# Fitting an antibody to a DUF3126 domain

How do you grip a surface where charge and grease sit side by side? This site on a DUF3126 domain-containing protein has hydrophobic strand residues between a basic loop and several acidic side chains. A binder must cover the greasy parts without stranding charges away from water.

Target sequence: MNTADMKRIETHLKRTFNTGGIVVKPRPKVTDSAEVYVGDEFIGVVFDDEDEDGSFMFEMAILAEDLPAD

Starting antibody Fv: VH: QVQLQESGPGLVKPSETLSVTCTVSGGSISRSMYYWGWIRQPPGKGLEWIGSIDYSEDPNYNPSLKSRVTISVDTSKNQFSLKLSSVTAADTAVYYCARISRRDRGPSGGGGGGEISHWGQGTLVTVSS VL: DIQMTQSPSTLSASVGDSVTITCRASQSISNRLAWYQQKPGKAPKLLIYKASTLHSGVPSRFSGSGSGTEFTLTISSLQPDDFATYYCQQYYSLPLTFGQGTKLEIK

Modelled complex:
């Protein structure tokens, strides 16, 4: 995953989620993934897809602490 | 659910290396976006964050301890470990491993921290001759 | 480093009372504040995060408020199980730092 990939992924996510607040930034020491933020909040990681070259998987963190009470 | 358990020697001689291991069950360190951290509490005193590590194996350390601290992950055993070198009596404490919620702020903010959603039971490590 | 200062250091109260514990940050931490309960010989237990959000399973008699530099934990209608030491913790920036603790004792 290179800088151009990160920018294209960021543009895609902004469009898909209909928000300009999404930022994709590199991880230190890791070249096969990048972090995804909305505004001031970390929301997940984008990985190179091991099974399909040039594709990516977005993995969103849904923390137990953030789920509403029943 | 996720459970954390500390293990290691309860007694360490001065100038030697303190070593504690945390075993995680009910969740995966390598696939998790949580931080995995170490907090200590000297007997009768308050809490001090030592450091944390995530799936990328890029640790963050408390600057007060950074020169003496190593945190590492063994994904094959679903464990993470603390090593603290050159210990003195001041390092006597209960050592907790912890799962820390990931509350990194965006590009203009800080990272590597959050609230501590899960704690191990704690293990007392005494530094004594 | 962001210093967290709790007051009071010790608080005596009776079952059924309402009490308030205060936590002050040395600089603004937005709402990035958590509260913990600790009983002797036990690990701390998360009560509240984001200044006011109750952690799952925490009774509704616990509530938190504040933002910026001033934060409060309120426990209404104290139960015997609530007598413990309480810590605030900021997670706005590293290093993570805790208040010195407030011991809530039975009168």
């Amino acid at each position: 995953m290179n800088t151009a990939d990160m920018k294209r992924i960021e543009t895609h996510l902004k469009r898909t989620f209909n928000t300009g607040g999404i930022v994709v930034k590199p991880r230190p020491k890791v070249t096969d993934s990048a972090e995804v933020y909305v505004g001031d909040e970390f929301i997940g990681v984008v990985f190179d897809d091991e099974d399909e070259d040039g594709s990516f998987m977005f993995e969103m963190a849904i923390l137990a602490e953030d789920l509403p009470a029943d | 659910q996720v459970q954390l358990q500390e293990s290691g020697p309860g007694l360490v001689k001065p100038s030697e290396t303190l070593s504690v291991t945390c075993t995680v069950s009910g969740g995966s360190i390598s696939r998790s976006m949580y931080y995995w951290g170490w907090i200590r509490q000297p007997p009768g005193k308050g809490l001090e964050w030592i450091g944390s590590i995530d799936y990328s194996e890029d640790p963050n350390y408390n600057p007060s301890l950074k020169s003496r601290v190593t945190i590492s992950v063994d994904t094959s055993k679903n464990q993470f470990s603390l090593k603290l070198s050159s210990v003195t009596a001041a390092d006597t404490a209960v050592y907790y491993c912890a799962r820390i919620s990931r509350r990194d702020r965006g590009p203009s903010g800080g990272g590597g921290g959050g609230e501590i959603s899960h704690w191990g039971q704690g293990t007392l490590v005494t530094v004594s001759s | 480093d962001i210093q967290m200062t709790q007051s009071p250091s010790t608080l005596s109260a009776s079952v059924g009372d309402s009490v308030t514990i205060t936590c002050r940050a040395s600089q603004s931490i937005s709402n990035r504040l958590a509260w913990y309960q600790q009983k002797p010989g036990k690990a701390p237990k998360l009560l509240i995060y984001k200044a006011s959000t109750l952690h799952s399973g925490v009774p509704s008699r616990f509530s938190g408020s504040g933002s910026g530099t001033e934060f409060t934990l309120t426990i209404s209608s104290l139960q015997p199980d609530d007598f413990a030491t309480y810590y605030c913790q900021q997670y706005y920036s590293l290093p993570l730092t805790f208040g010195q603790g407030t011991k809530l004792e039975i009168k």

Numbering runs sequentially along each chain. All structures and binding outcomes here are computed, not measured.

## Heavy-chain R105Y + S108D, light-chain H55I

Is this candidate a poorer binder than the starting design?

Result: Yes, it is predicted to be poorer.

Originally, heavy-chain Arg105 rests against target Asp40, heavy-chain Ser108 has no steady partner, and light-chain His55 grazes target Glu65. The candidate has no reliable pose, though losing a positive charge and adding a negative one may suit this acidic neighborhood badly.

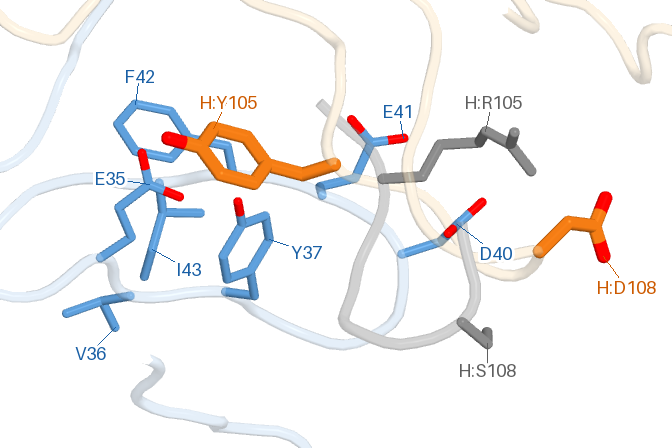
Heavy-chain R105Y + S108D overlaid on the earlier pose near target Tyr37 and Asp40, with old side chains gray, new ones orange and target residues blue. These views use one predicted model apiece and draw its polar contacts as dashes; the text follows the consensus of the predictions, so the two can differ.

## Heavy-chain S32I + Y35L + R105Y

Suppose these mutations go in. What happens to binding?

Result: Little change is predicted, so the starting design stays.

In CDR-H1, Ile32 reaches target Gly44, Val45, Glu59 and Ala61, where serine had no steady contact. Position 35 stays unengaged, and Tyr105 only brushes target Asp40. Heavy-chain Tyr34 loses its hydrogen bonds to target Ala64 and Glu65, perhaps offsetting the new packing.

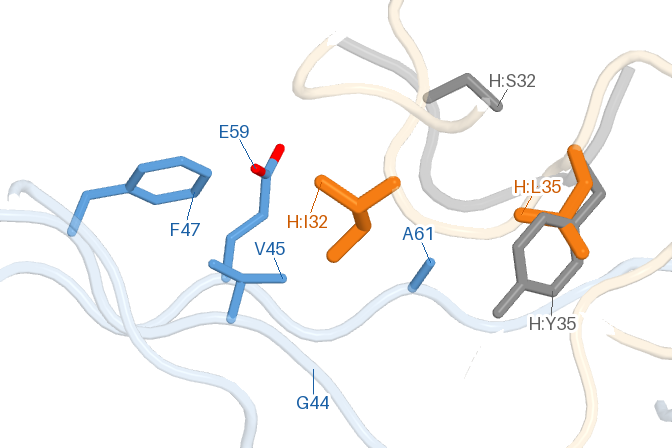
Heavy-chain S32I + Y35L near target Gly44, Val45 and Glu59.

## Heavy-chain S32I + R105Y, light-chain H55I

What happens to binding with this combination?

Result: Predicted binding increases, making this the running best.

Heavy-chain Ile32 covers target Gly44, Val45, Phe47 and Glu59, a plausible home for a branched hydrocarbon. Heavy-chain Tyr105 rests on target Asp40 as arginine did, and light-chain Ile55 still only grazes target Glu65. Elsewhere, heavy-chain Asp58 and Arg103 gain salt bridges to target Arg27 and Glu65, respectively. No mutation can take sole credit.

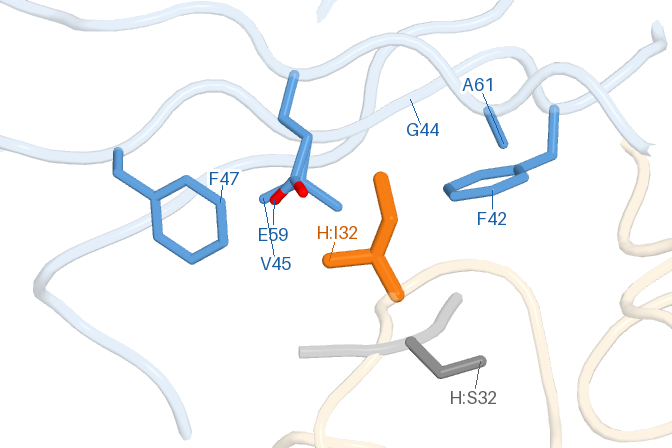
Heavy-chain S32I near target Val45, Phe47 and Glu59.

## Heavy-chain M33Y + Y55V + E115K

Is this candidate a poorer binder than the running best?

Result: Yes, far poorer by prediction.

In the running best, heavy-chain Met33 touches target Leu63, and Tyr55 of CDR-H2 covers target Val45 and Phe47. No dependable pose emerges for the candidate. Reshaping both hydrophobic contacts may outweigh any relief from removing heavy-chain Glu115's negative charge beside target Glu65.

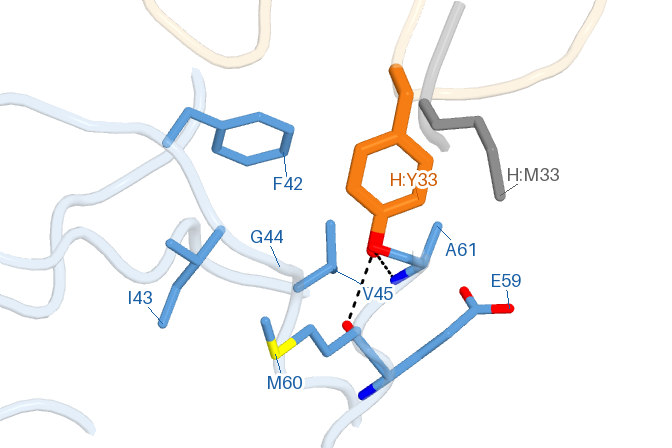
Heavy-chain M33Y near target Phe42, Val45 and Ala61.

## Heavy-chain I32D + Y34D + Y105L

Suppose we make these substitutions. How does binding respond?

Result: It is expected to weaken.

The replaced side chains lie against the target: Ile32 at the Val45 patch, Tyr34 at Leu63 and Tyr105 at Asp40. The new pose is uncertain, but burying aspartates against hydrophobic surface, near target Glu59, is probably costly.

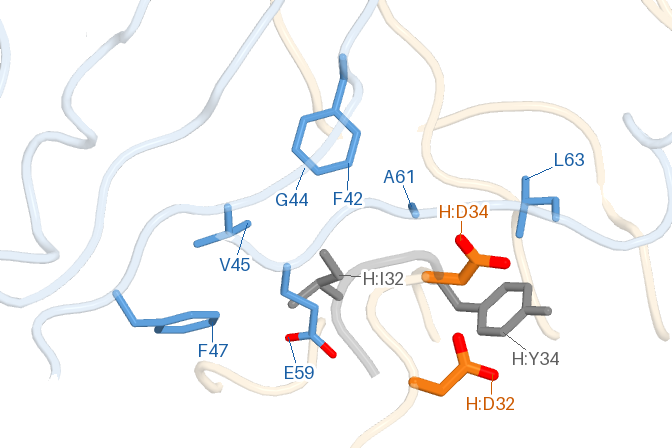
Heavy-chain I32D + Y34D overlaid on the earlier pose near target Val45, Glu59 and Leu63.

## Heavy-chain G106A

What does one added methyl group do to binding?

Result: Modelled binding increases, and the mutation is kept.

Gly106 in CDR-H3 makes a backbone hydrogen bond with target Asp40. Alanine preserves it and adds packing against target Tyr37 and Asp40, while heavy-chain Tyr105 reaches target Glu41. The methyl may both fill a small gap and steady the loop.

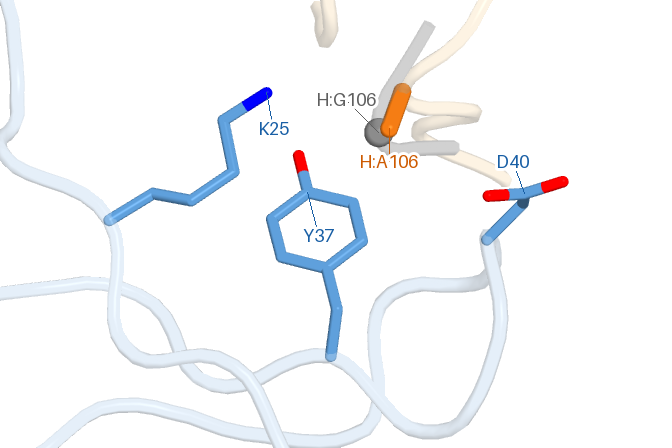
Heavy-chain G106A near target Lys25, Tyr37 and Asp40.

## Heavy-chain Y35L + D104F

Does this pair make a poorer binder?

Result: No, a better one is predicted, and both mutations carry forward.

Heavy-chain Asp104 touches target Tyr37 and Phe42 but sits near target Glu35, a like charge. Phe104 removes that repulsion and hydrogen-bonds to target Tyr37 through its backbone.

The loop's contacts shift: Arg103 takes over the backbone bond to target Phe42, Tyr105 moves to target Lys25 and Pro26, and Ala106 leaves target Tyr37. Leu35 has no steady target contact, though an indirect contribution remains possible.

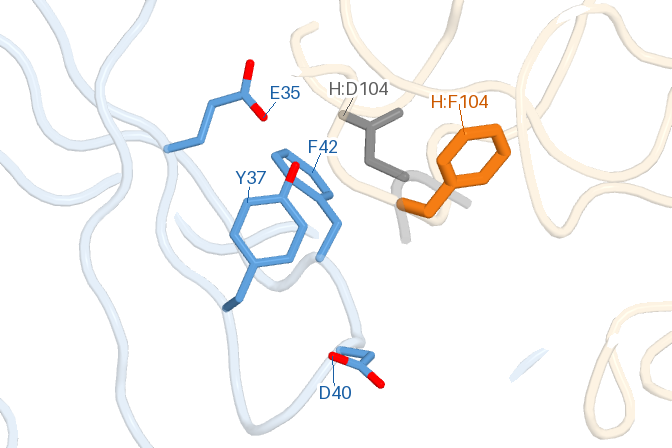
Heavy-chain D104F near target Glu35, Tyr37 and Phe42.

## Heavy-chain G109L

Suppose leucine replaces this CDR-H3 glycine. What happens to binding?

Result: It is predicted to weaken sharply.

Gly109 just skims target Pro28, and leucine finds no steady partner. Heavy-chain Tyr55 loses target Arg27, and heavy-chain Phe104 loses its bond to target Tyr37. The loop may need glycine's small size or backbone freedom here.

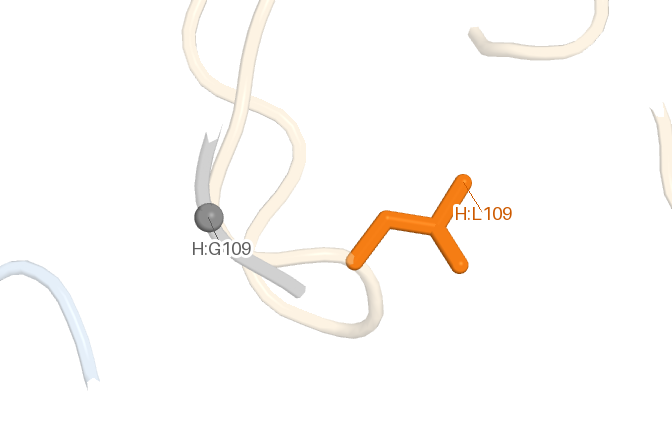
Heavy-chain G109L, with the old binder overlaid on the new pose and no target residue close enough to draw.

## Heavy-chain I32L + Y105R, light-chain R32Y

How does binding change with these mutations?

Result: Computed binding falls steeply.

Heavy-chain Leu32 keeps target Val45 and Phe47 but misses Gly44 and Glu59. Light-chain Tyr32 gives up arginine's hydrogen bond to target Asp40 and salt bridge to Glu41. Heavy-chain Arg105 keeps much of tyrosine's packing and forms a salt bridge with target Glu35, apparently too little to compensate.

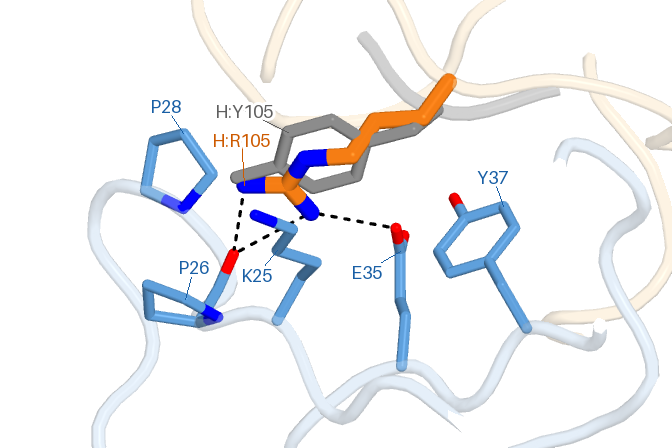
Heavy-chain Y105R near target Lys25, Glu35 and Tyr37.

## Heavy-chain I32L + S101R

Is this candidate a poorer binder than the running best?

Result: Yes, the prediction is poorer.

Arg101 replaces serine's hydrogen bond to target Glu65 with salt bridges to Glu65 and Asp66. But heavy-chain Arg103 loses those same partners and turns to target Glu41, so the arginines may be competing. Leu32 touches target Phe42 and Glu59 but leaves Val45 and Phe47, suggesting that isoleucine's branching fits better.

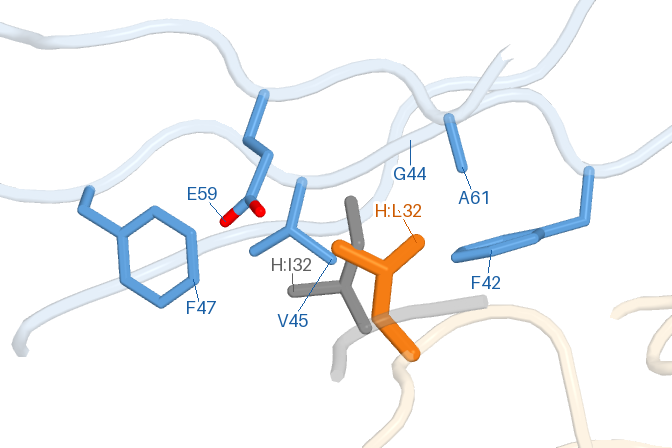
Heavy-chain I32L near target Phe42, Val45 and Phe47.

## Heavy-chain F104Y + Y105I

Suppose both aromatic residues change. What becomes of binding?

Result: A large loss is predicted.

Tyr104 lies against target Tyr37 and Asp40 in place of phenylalanine's backbone bond. Ile105 holds none of tyrosine's contacts with target Lys25, Pro26, Glu35 and Tyr37, plausibly because it is too short. Heavy-chain Arg103 also loses its backbone bond to target Phe42.

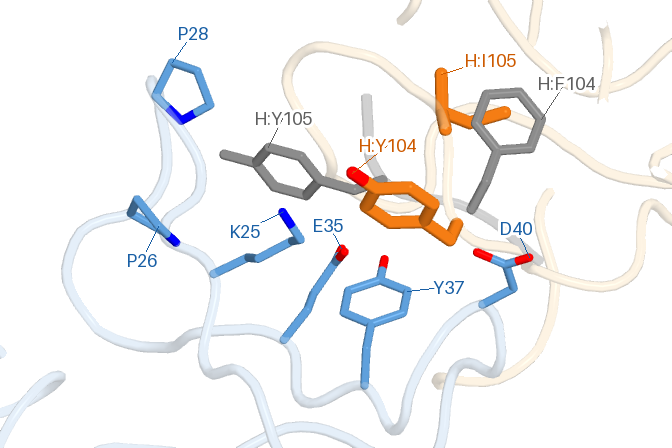
Heavy-chain F104Y + Y105I near target Lys25, Tyr37 and Asp40.

## Heavy-chain D58F + R103L, light-chain I55L

What happens to binding when these go in?

Result: Predicted binding drops substantially.

Heavy-chain Asp58 pairs with target Lys29, and heavy-chain Arg103 with target Glu65 and Asp66, while light-chain Ile55 is marginal. The candidate's pose is unresolved, but hydrophobic replacements cannot make those salt bridges, a likely source of the loss.

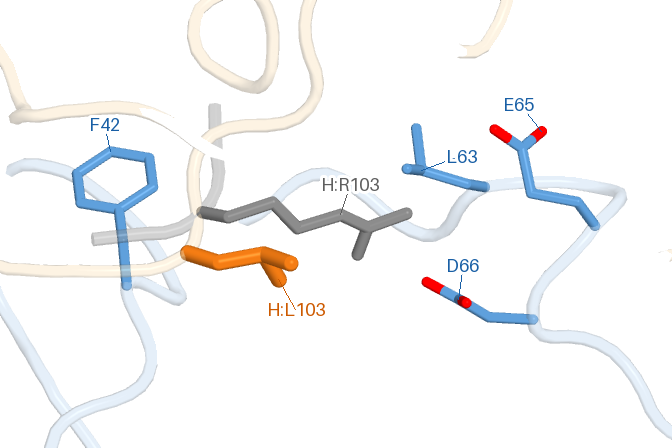
Heavy-chain R103L near target Phe42, Glu65 and Asp66.

## Heavy-chain Y105W

Does tryptophan here make a poorer binder?

Result: Yes, binding is modelled as weaker.

Trp105 retains tyrosine's hydrogen bonds to target Pro26 and Tyr37 and its packing on target Lys25 and Tyr37. It trades packing on target Glu35 for Pro26. Such similar contacts do not explain the decline.

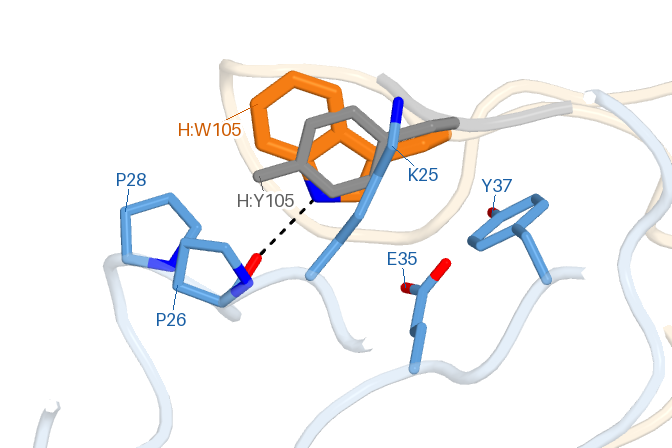
Heavy-chain Y105W near target Lys25, Pro26 and Tyr37.

## Heavy-chain R103H + F104W + G111N

Suppose CDR-H3 takes these mutations. How does binding fare?

Result: It is expected to weaken greatly.

In the running best, Arg103 engages target Phe42, Glu65 and Asp66, Phe104 bonds to target Tyr37, and Gly111 grazes target Glu35. No trustworthy pose emerges. Histidine, shorter and mostly neutral, probably cannot replace arginine's salt bridges, and the other substitutions may crowd the loop.

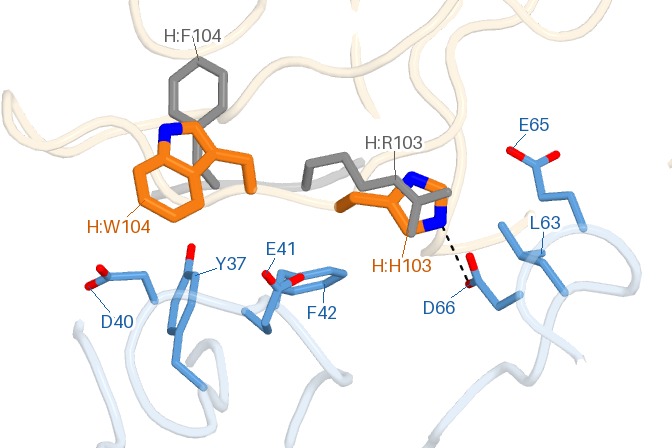
Heavy-chain R103H + F104W near target Tyr37, Glu65 and Asp66.

## Heavy-chain S108G

What happens to binding without this serine side chain?

Result: Predicted binding stays about level, and the running best stands.

Serine and glycine both merely brush target Pro28 and Lys29, suggesting the hydroxyl contributes little. Heavy-chain Phe104 loses its bond to target Tyr37 without evident cost.

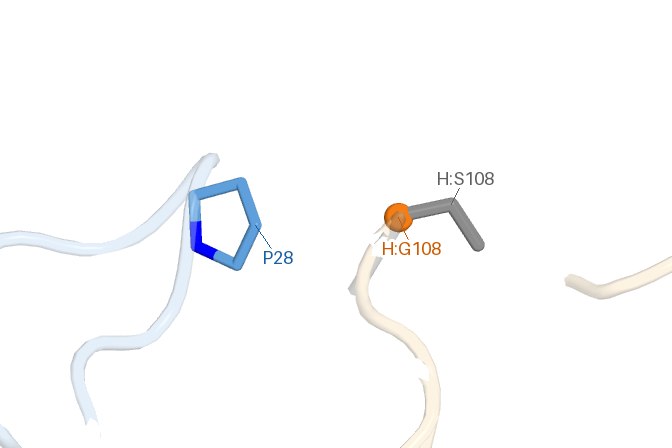
Heavy-chain S108G near target Pro28.

## The resulting design

The best design carries heavy-chain S32I + Y35L + D104F + R105Y + G106A and light-chain H55I. It is predicted to bind far better than the start, with moderate confidence in the modelled interface.

Final sequence: VH: QVQLQESGPGLVKPSETLSVTCTVSGGSISRIMYLWGWIRQPPGKGLEWIGSIDYSEDPNYNPSLKSRVTISVDTSKNQFSLKLSSVTAADTAVYYCARISRRFYAPSGGGGGGEISHWGQGTLVTVSS VL: DIQMTQSPSTLSASVGDSVTITCRASQSISNRLAWYQQKPGKAPKLLIYKASTLISGVPSRFSGSGSGTEFTLTISSLQPDDFATYYCQQYYSLPLTFGQGTKLEIK

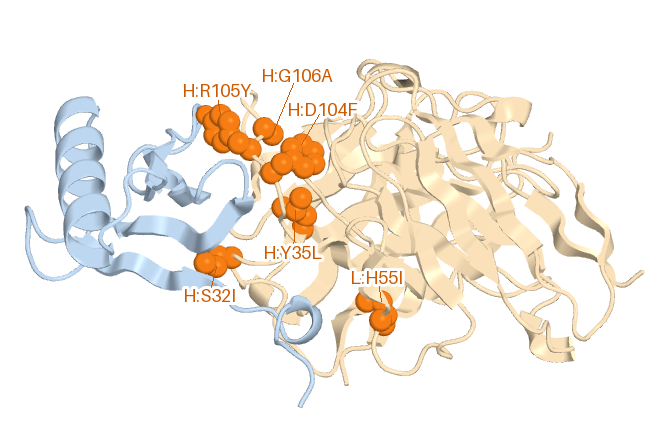
The final complex, with the target pale blue, the binder pale orange and mutated side chains as orange spheres.

## What this target wants

The predictions favor hydrophobic cover across target Val45, Phe47 and Leu63, supplied by heavy-chain Ile32, Met33, Tyr34 and Tyr55. Around it they favor complementary charges: heavy-chain Asp54 and Asp58 for target Arg27 and Lys29, heavy-chain Arg102 for target Glu35, heavy-chain Arg103 for target Glu65 and Asp66, and light-chain Arg32 for target Glu41.

In CDR-H3, they favor an uncharged Phe104, tyrosine at 105 against target Lys25 and Tyr37, alanine at 106 and glycine at 109.

They disfavor aspartates against the hydrophobic patch, stripping out salt bridges, and extra bulk at heavy-chain 105 or 109. The evidence is most direct for G106A, G109L, Y105W and S108G, each tried alone; the other preferences are inferred from combined mutations and modelled contacts.